The target is the addiction module antidote protein from Sphingosinicella.

Target sequence: MIDLFTPCGELVALPKPARDVVLALRVWAVLIREKRCPHHAVAAHLGSLQAAAHLQLMLEEIGAAWPDRFTVSPLCCRHLSHDEATLTEMMRLAARQDRCRFDRLLGEMIGPEQREMLFLSASVLGRMMDAARA

Starting binder sequence: DDFDLDFDDDDDESDDELKQVFKDAIDKLGEQYGLPPEQVEKMQDLILEAIKEANVPRKVLRKQLKRLVKFFLELIKEIKEEKQ

Here is the predicted structure of the unmutated complex.
Amino acid sequence: MIDLFTPCGELVALPKPARDVVLALRVWAVLIREKRCPHHAVAAHLGSLQAAAHLQLMLEEIGAAWPDRFTVSPLCCRHLSHDEATLTEMMRLAARQDRCRFDRLLGEMIGPEQREMLFLSASVLGRMMDAARA
Amino acid sequence: DDFDLDFDDDDDESDDELKQVFKDAIDKLGEQYGLPPEQVEKMQDLILEAIKEANVPRKVLRKQLKRLVKFFLELIKEIKEEKQ
Repeated sequence: MIDLFTPCGELVALPKPARDVVLALRVWAVLIREKRCPHHAVAAHLGSLQAAAHLQLMLEEIGAAWPDRFTVSPLCCRHLSHDEATLTEMMRLAARQDRCRFDRLLGEMIGPEQREMLFLSASVLGRMMDAARA
Repeated sequence: DDFDLDFDDDDDESDDELKQVFKDAIDKLGEQYGLPPEQVEKMQDLILEAIKEANVPRKVLRKQLKRLVKFFLELIKEIKEEKQ
């Protein structure tokens, strides 16, 4: 059942660290649209304000680097958008220090300096989320 | 009661000074949020180790640290305003 979709198909198929980041992203998007402060709610999903800060920084980098608007799914959507799936994959690769696959994932879309900034942000956030799980 | 940092000049502080400012901002944020000092220290160590492992160019590292510090200061300010 879930095995028919690799890690990027459905929200519940994601490892908890990645699922928490996607949910935090969706909460952030809702609150920003409502012109409300997202920081505490995002921190609750991520386990700390420090993790929330790294997500916010990464989202700003995405906003500057993405060629089109980053698509955020509704909070209760069971599936990942293509952009959400890309975010989980780039974070997974960065946390493993897999620069080669990270660059292959993003290289035709995002320039070298922007990719370095994303690699750093995704590496730190991924490590923080993995540590919170442990 | 503001945590003052100088962001106007990219080359005024050493890398070690910038890292210390970053650590201080994490400490202050943890204090405002009521986190135990031991937990804050572990978080600092994890973040700094992850930054080292990422091994990004110095220009990228400095830019990201400055952006994080600025964001942490904004969070601290917002937390203080919410507690009133």

All structures and binding changes here are computed predictions, and none has been measured in the lab.

When L29P, Q64Y and F71V are introduced into the starting binder, our first reference, predicted binding is essentially unchanged. In helix 3, Y64 gives up glutamine's hydrogen bonds to target E61 and S121 but adds packing on target L57, while the smaller V71 trades target H39 for L57. In helix 1, P29 loses target L49 and Q50. Gains and losses may cancel, and the reference stays.

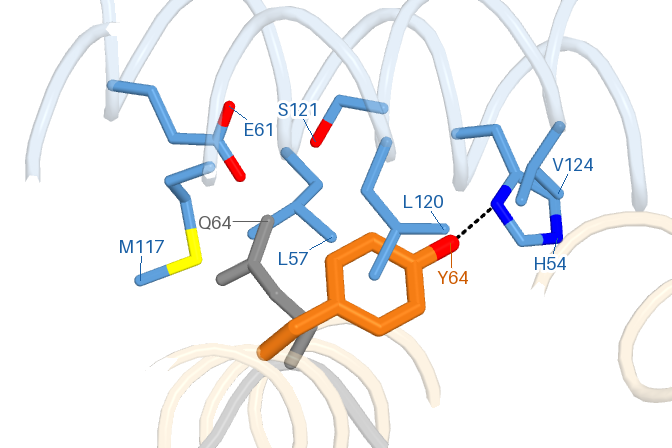
Q64Y near target L57, E61, M117, L120 and S121, with the old side chain in gray, the new one in orange and target residues in blue. Dashes in these pictures mark polar contacts in a single prediction; the description keeps to bonds found in a majority of the models.

Judged against the reference, I47V, V60W and E78V confer far weaker predicted binding. In the reference, I47 in helix 2 lies against target H54, V124 and M128, V60 rests on target E116 and M117, and E78 hydrogen-bonds to target H39. Tryptophan may be too bulky at 60, but the design has no reliable placement on the target, so we cannot check.

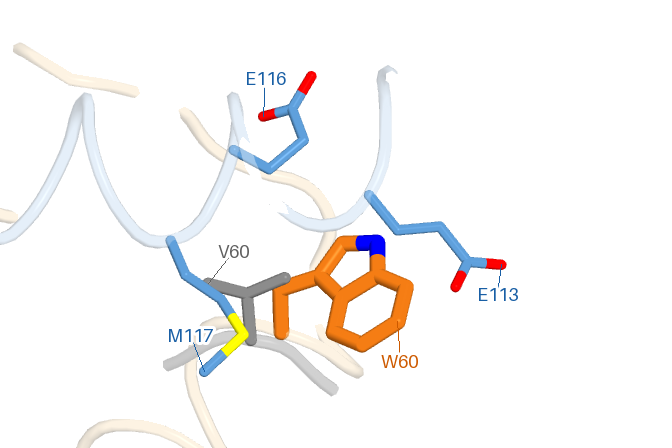
V60W beside target E113, E116 and M117.

Predicted binding after Y33F, E53I and K63E is much weaker. F33 loses tyrosine's contacts with target H40 and L49. I53 still touches target R127 but cannot form glutamate's salt bridge. E63 stays on target M117, yet brings negative charge toward target E113 and E116, a possible source of repulsion.

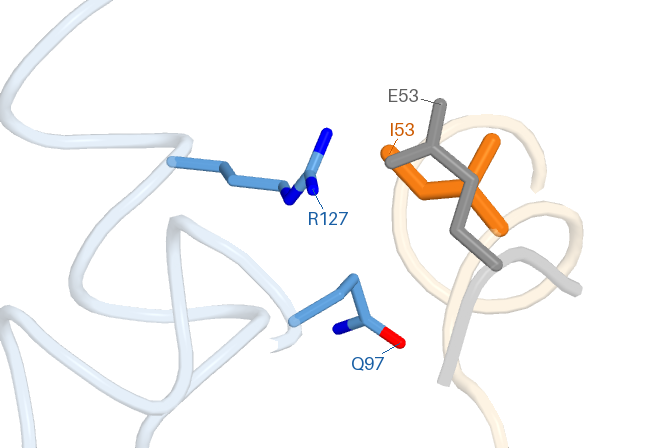
E53I with target Q97 and R127.

When Q64M, L68F and L75E enter the reference, predicted binding improves. M64 replaces hydrogen bonds with flexible, nonpolar packing on target E61, M117, L120 and S121. F68 keeps leucine's contacts with target H54 and L57 and also reaches L120 and V124, suggesting that the ring fills this largely hydrophobic patch better. Position 75 switches from target H39 to Q50. The credit cannot be divided, and all three edits pass into the new reference.

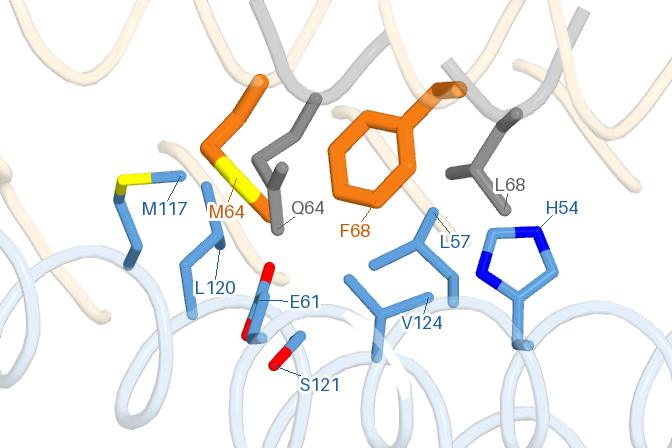
Q64M and L68F among target H54, L57, E61, M117, L120, S121 and V124.

Against this reference, K42R, P57F and E75R confer a large predicted loss of binding. Binder K42 only grazes target A131, but P57 holds a loop against target E116, and E75 meets target Q50. Removing proline's rigidity or reversing the charge at 75 could each be costly, though no dependable complex emerges to tell us.

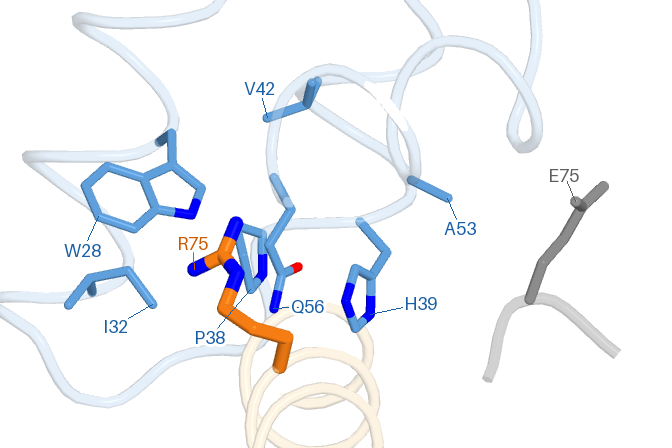
E75R laid onto the reference pose, near target H39, A53 and Q56.

Binding after L46Y, F68T and E75D is predicted to be far weaker. The model cannot settle on an arrangement, so we reason from the old contacts. Threonine is too small to span target H54, L57, L120 and V124 as F68 does. Tyrosine may crowd target R127 and M128, where L46 sits, and aspartate shortens the reach toward target Q50.

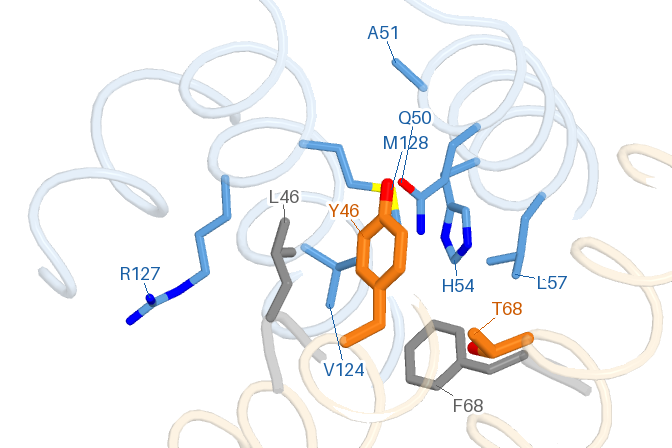
L46Y and F68T laid onto the reference pose, with target H54, L57, V124, R127 and M128.

With E49L, A50M and F68L introduced, predicted binding falls sharply. The binder shifts: L49, formerly a glutamate just brushing target R127, now covers target V124 and M128, while M50 moves from alanine's place on V124 and R127 to H54 and L120. L68 no longer reaches target L120 or V124. The larger residue at 50 may push helix 2 out of position, so added hydrophobic bulk need not help.

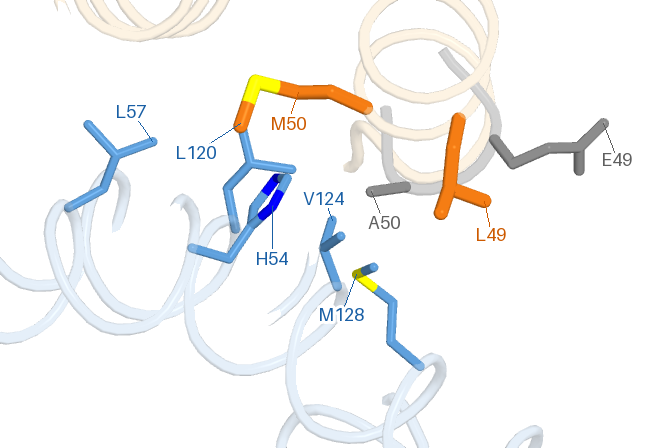
A50M and E49L with target H54, L120, V124 and M128, the old binder laid onto the new pose.

Judged against the reference, A50W, R67L and E75D confer greatly diminished binding in the prediction. Leucine cannot reproduce R67's salt bridges to target E60 and E61, and D75 is again shortened. Tryptophan at 50 plausibly collides with target V124 and R127, where alanine fits closely. With no trustworthy pose, these remain guesses.

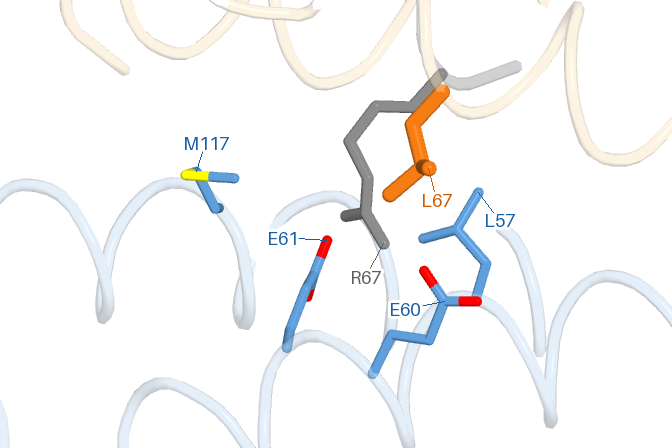
R67L laid onto the reference pose, beside target L57, E60 and E61.

Predicted binding after I51V, E53L and E82K is about the same, and the reference is kept. V51 still touches target L120. L53 retains target Q97 without the salt bridge to R127, and K82 loses the hydrogen bond to target H40. Both polar links appear dispensable here, which weakens the case for blaming the lost salt bridge in the E53I design.

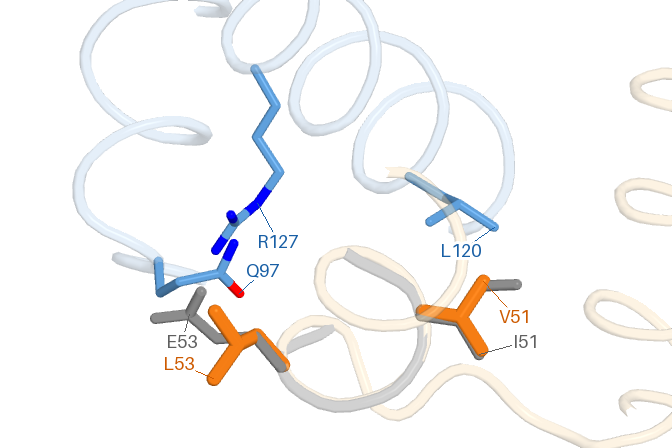
E53L and I51V with target Q97, L120 and R127.

When M64L, F71D and E82Q are introduced, computed binding is greatly weakened, and the binder finds no convincing position. Branched leucine may fit M64's site less well. A likelier problem is D71, which puts a carboxylate where phenylalanine lay against target Q56, L57 and the acidic E60. E82Q alters the link to target H40 that just proved expendable.

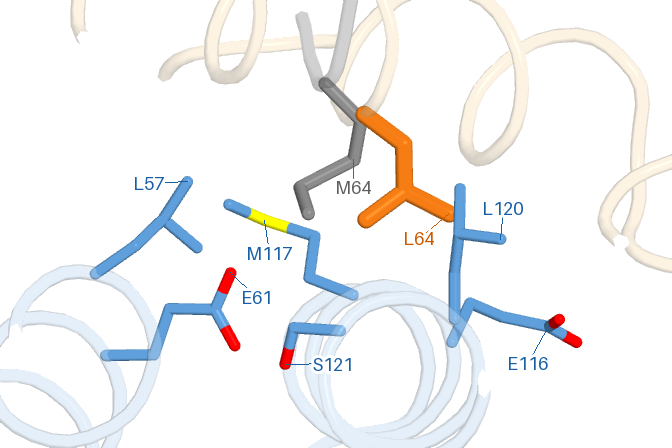
M64L laid onto the reference pose, among target E61, M117, L120 and S121.

Relative to the reference, I47N, K63I and E75T confer much poorer predicted binding. N47 gains a hydrogen bond to target H54 but gives up nonpolar contact with M128. I63 touches target M117 in place of lysine's salt bridge to E113, and T75 moves from target Q50 to H39. The new contacts seem not to repay the lost ones.

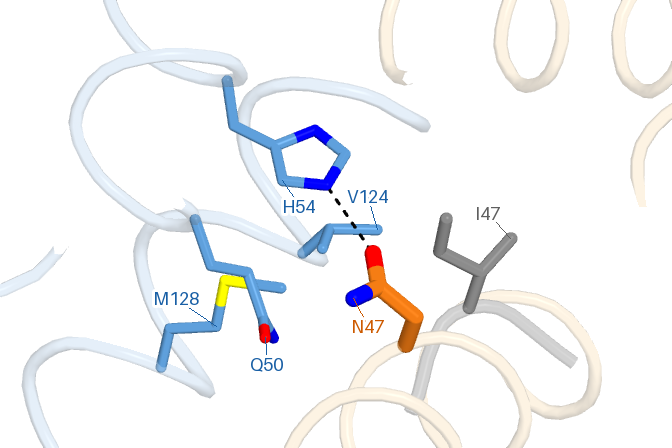
I47N with target Q50, H54, V124 and M128.

Modelled binding after E53P, P57E and E82I is far weaker. P53 loses target Q97 and R127, and I82 loses target H40. Binder E57 gains a backbone hydrogen bond to target E116 but places like charges together. Since leucine is tolerated at 53, proline's disruption of helix 2 is a likelier cause than the missing charge.

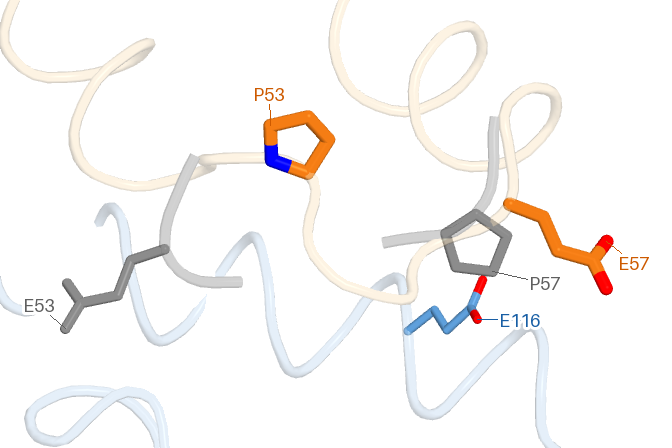
E53P and P57E with target E116, the old binder laid onto the new pose.

When L46I, E74L and E78L are introduced, predicted binding improves. I46 keeps leucine's contacts with target R127 and M128. Binder E74 had no stable partner, whereas L74 lies against target H39 and A53. L78 exchanges a hydrogen bond to target H39 for packing on H39 and L49, and binder E75 now hydrogen-bonds to target Q50. The extended nonpolar face of helix 3 is a plausible source of the gain, and all three edits join the reference.

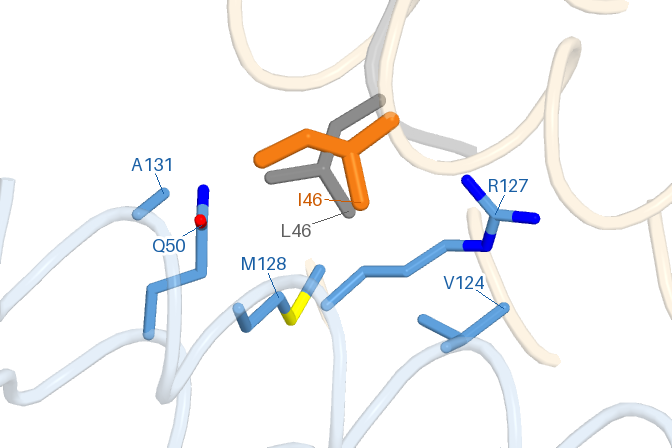
L46I beside target V124, R127 and M128.

Judged against the updated reference, L35F, R67L and F71T confer little change in expected binding, so they are not kept. Loop position 35 makes no lasting contact either way. L67 stays on target L57 but loses the salt bridges to E60 and E61, and T71 moves from target Q56 and L57 to A53 and H54. Arginine is apparently not essential here, which turns suspicion for the earlier R67L design toward A50W or E75D.

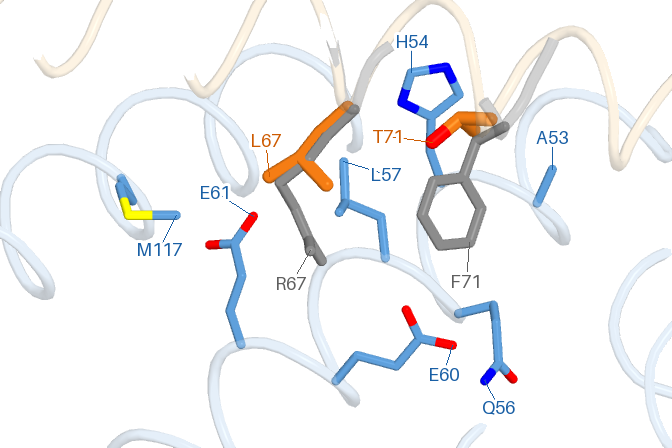
F71T and R67L with target A53, H54, L57, E60 and E61.

Binding after K42F, I51A and L74K is predicted to drop steeply, with no credible complex to inspect. Position 42 is marginal, near target A131. Alanine at 51 may be too short to reach target L120, which valine still manages, and K74 puts a charge where leucine covers target H39 and A53.

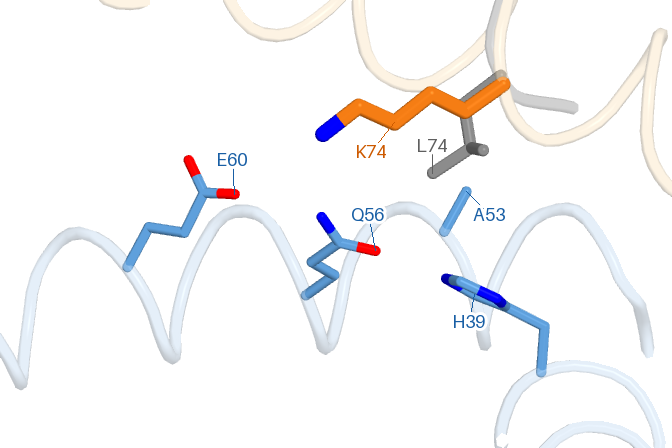
L74K laid onto the reference pose, near target H39, A53 and Q56.

When M43Y, I47V and E82S enter the reference, predicted binding is essentially unchanged. Y43 keeps target Q50 and adds M128 and a hydrogen bond to H54. V47 loses target M128 and only skims V124, while position 82 remains peripheral, near target H40. The larger residue at 43 may compensate for the smaller one at 47, and the reference stands.

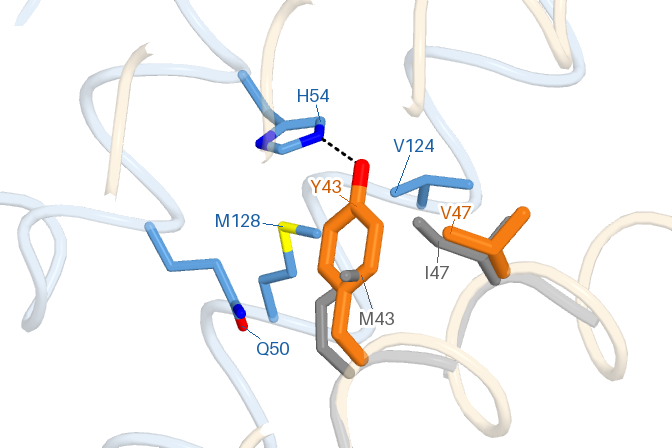
M43Y and I47V with target Q50, H54, V124 and M128.

The best design overall therefore carries L46I, Q64M, L68F, E74L, L75E and E78L. It is predicted to bind far better than the starting binder, and its modelled interface is confident.

Final binder sequence: DDFDLDFDDDDDESDDELKQVFKDAIDKLGEQYGLPPEQVEKMQDIILEAIKEANVPRKVLRKMLKRFVKFFLLEIKLIKEEKQ

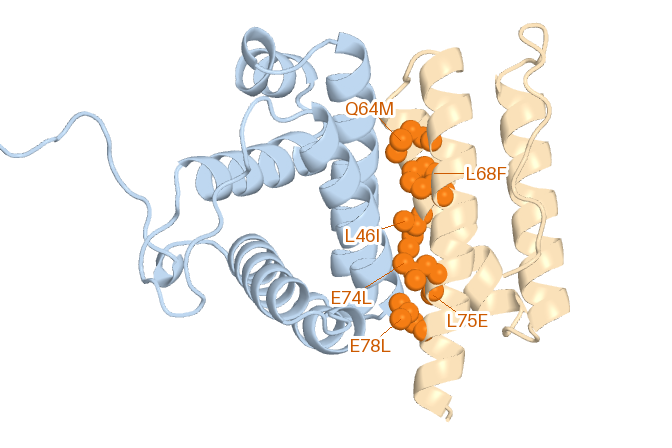
The final complex, with the target in pale blue, the binder in pale orange and the side chains that differ from the start as orange spheres.

What does this target want? Because the edits came in groups, each preference is an inference. The predictions favor nonpolar packing from binder helices 2 and 3. At the center, they favor methionine at 64 and phenylalanine at 68, together covering target L57, M117, L120 and V124. Farther along helix 3, they favor leucines at 74 and 78 against target H39, L49 and A53, with glutamate at 75 facing Q50. Helix 2 does best with aliphatic residues at 46, 47 and 51 and a small alanine at 50, against target L120, V124, R127 and M128.

The predictions also favor keeping binder P57 and V60 near target E116, and K63 near E113. Binder positions 53, 67 and 82 can give up their polar links in some designs, and 71 accepts smaller uncharged residues. The changes to avoid are those seen only in designs with much weaker predicted binding: bulk at 50 or 60, smaller residues at 68, asparagine at 47, alanine at 51, proline at 53, lysine at 74, replacements for glutamate at 75, and acidic residues at 57, 63 or 71, near the target's own glutamates.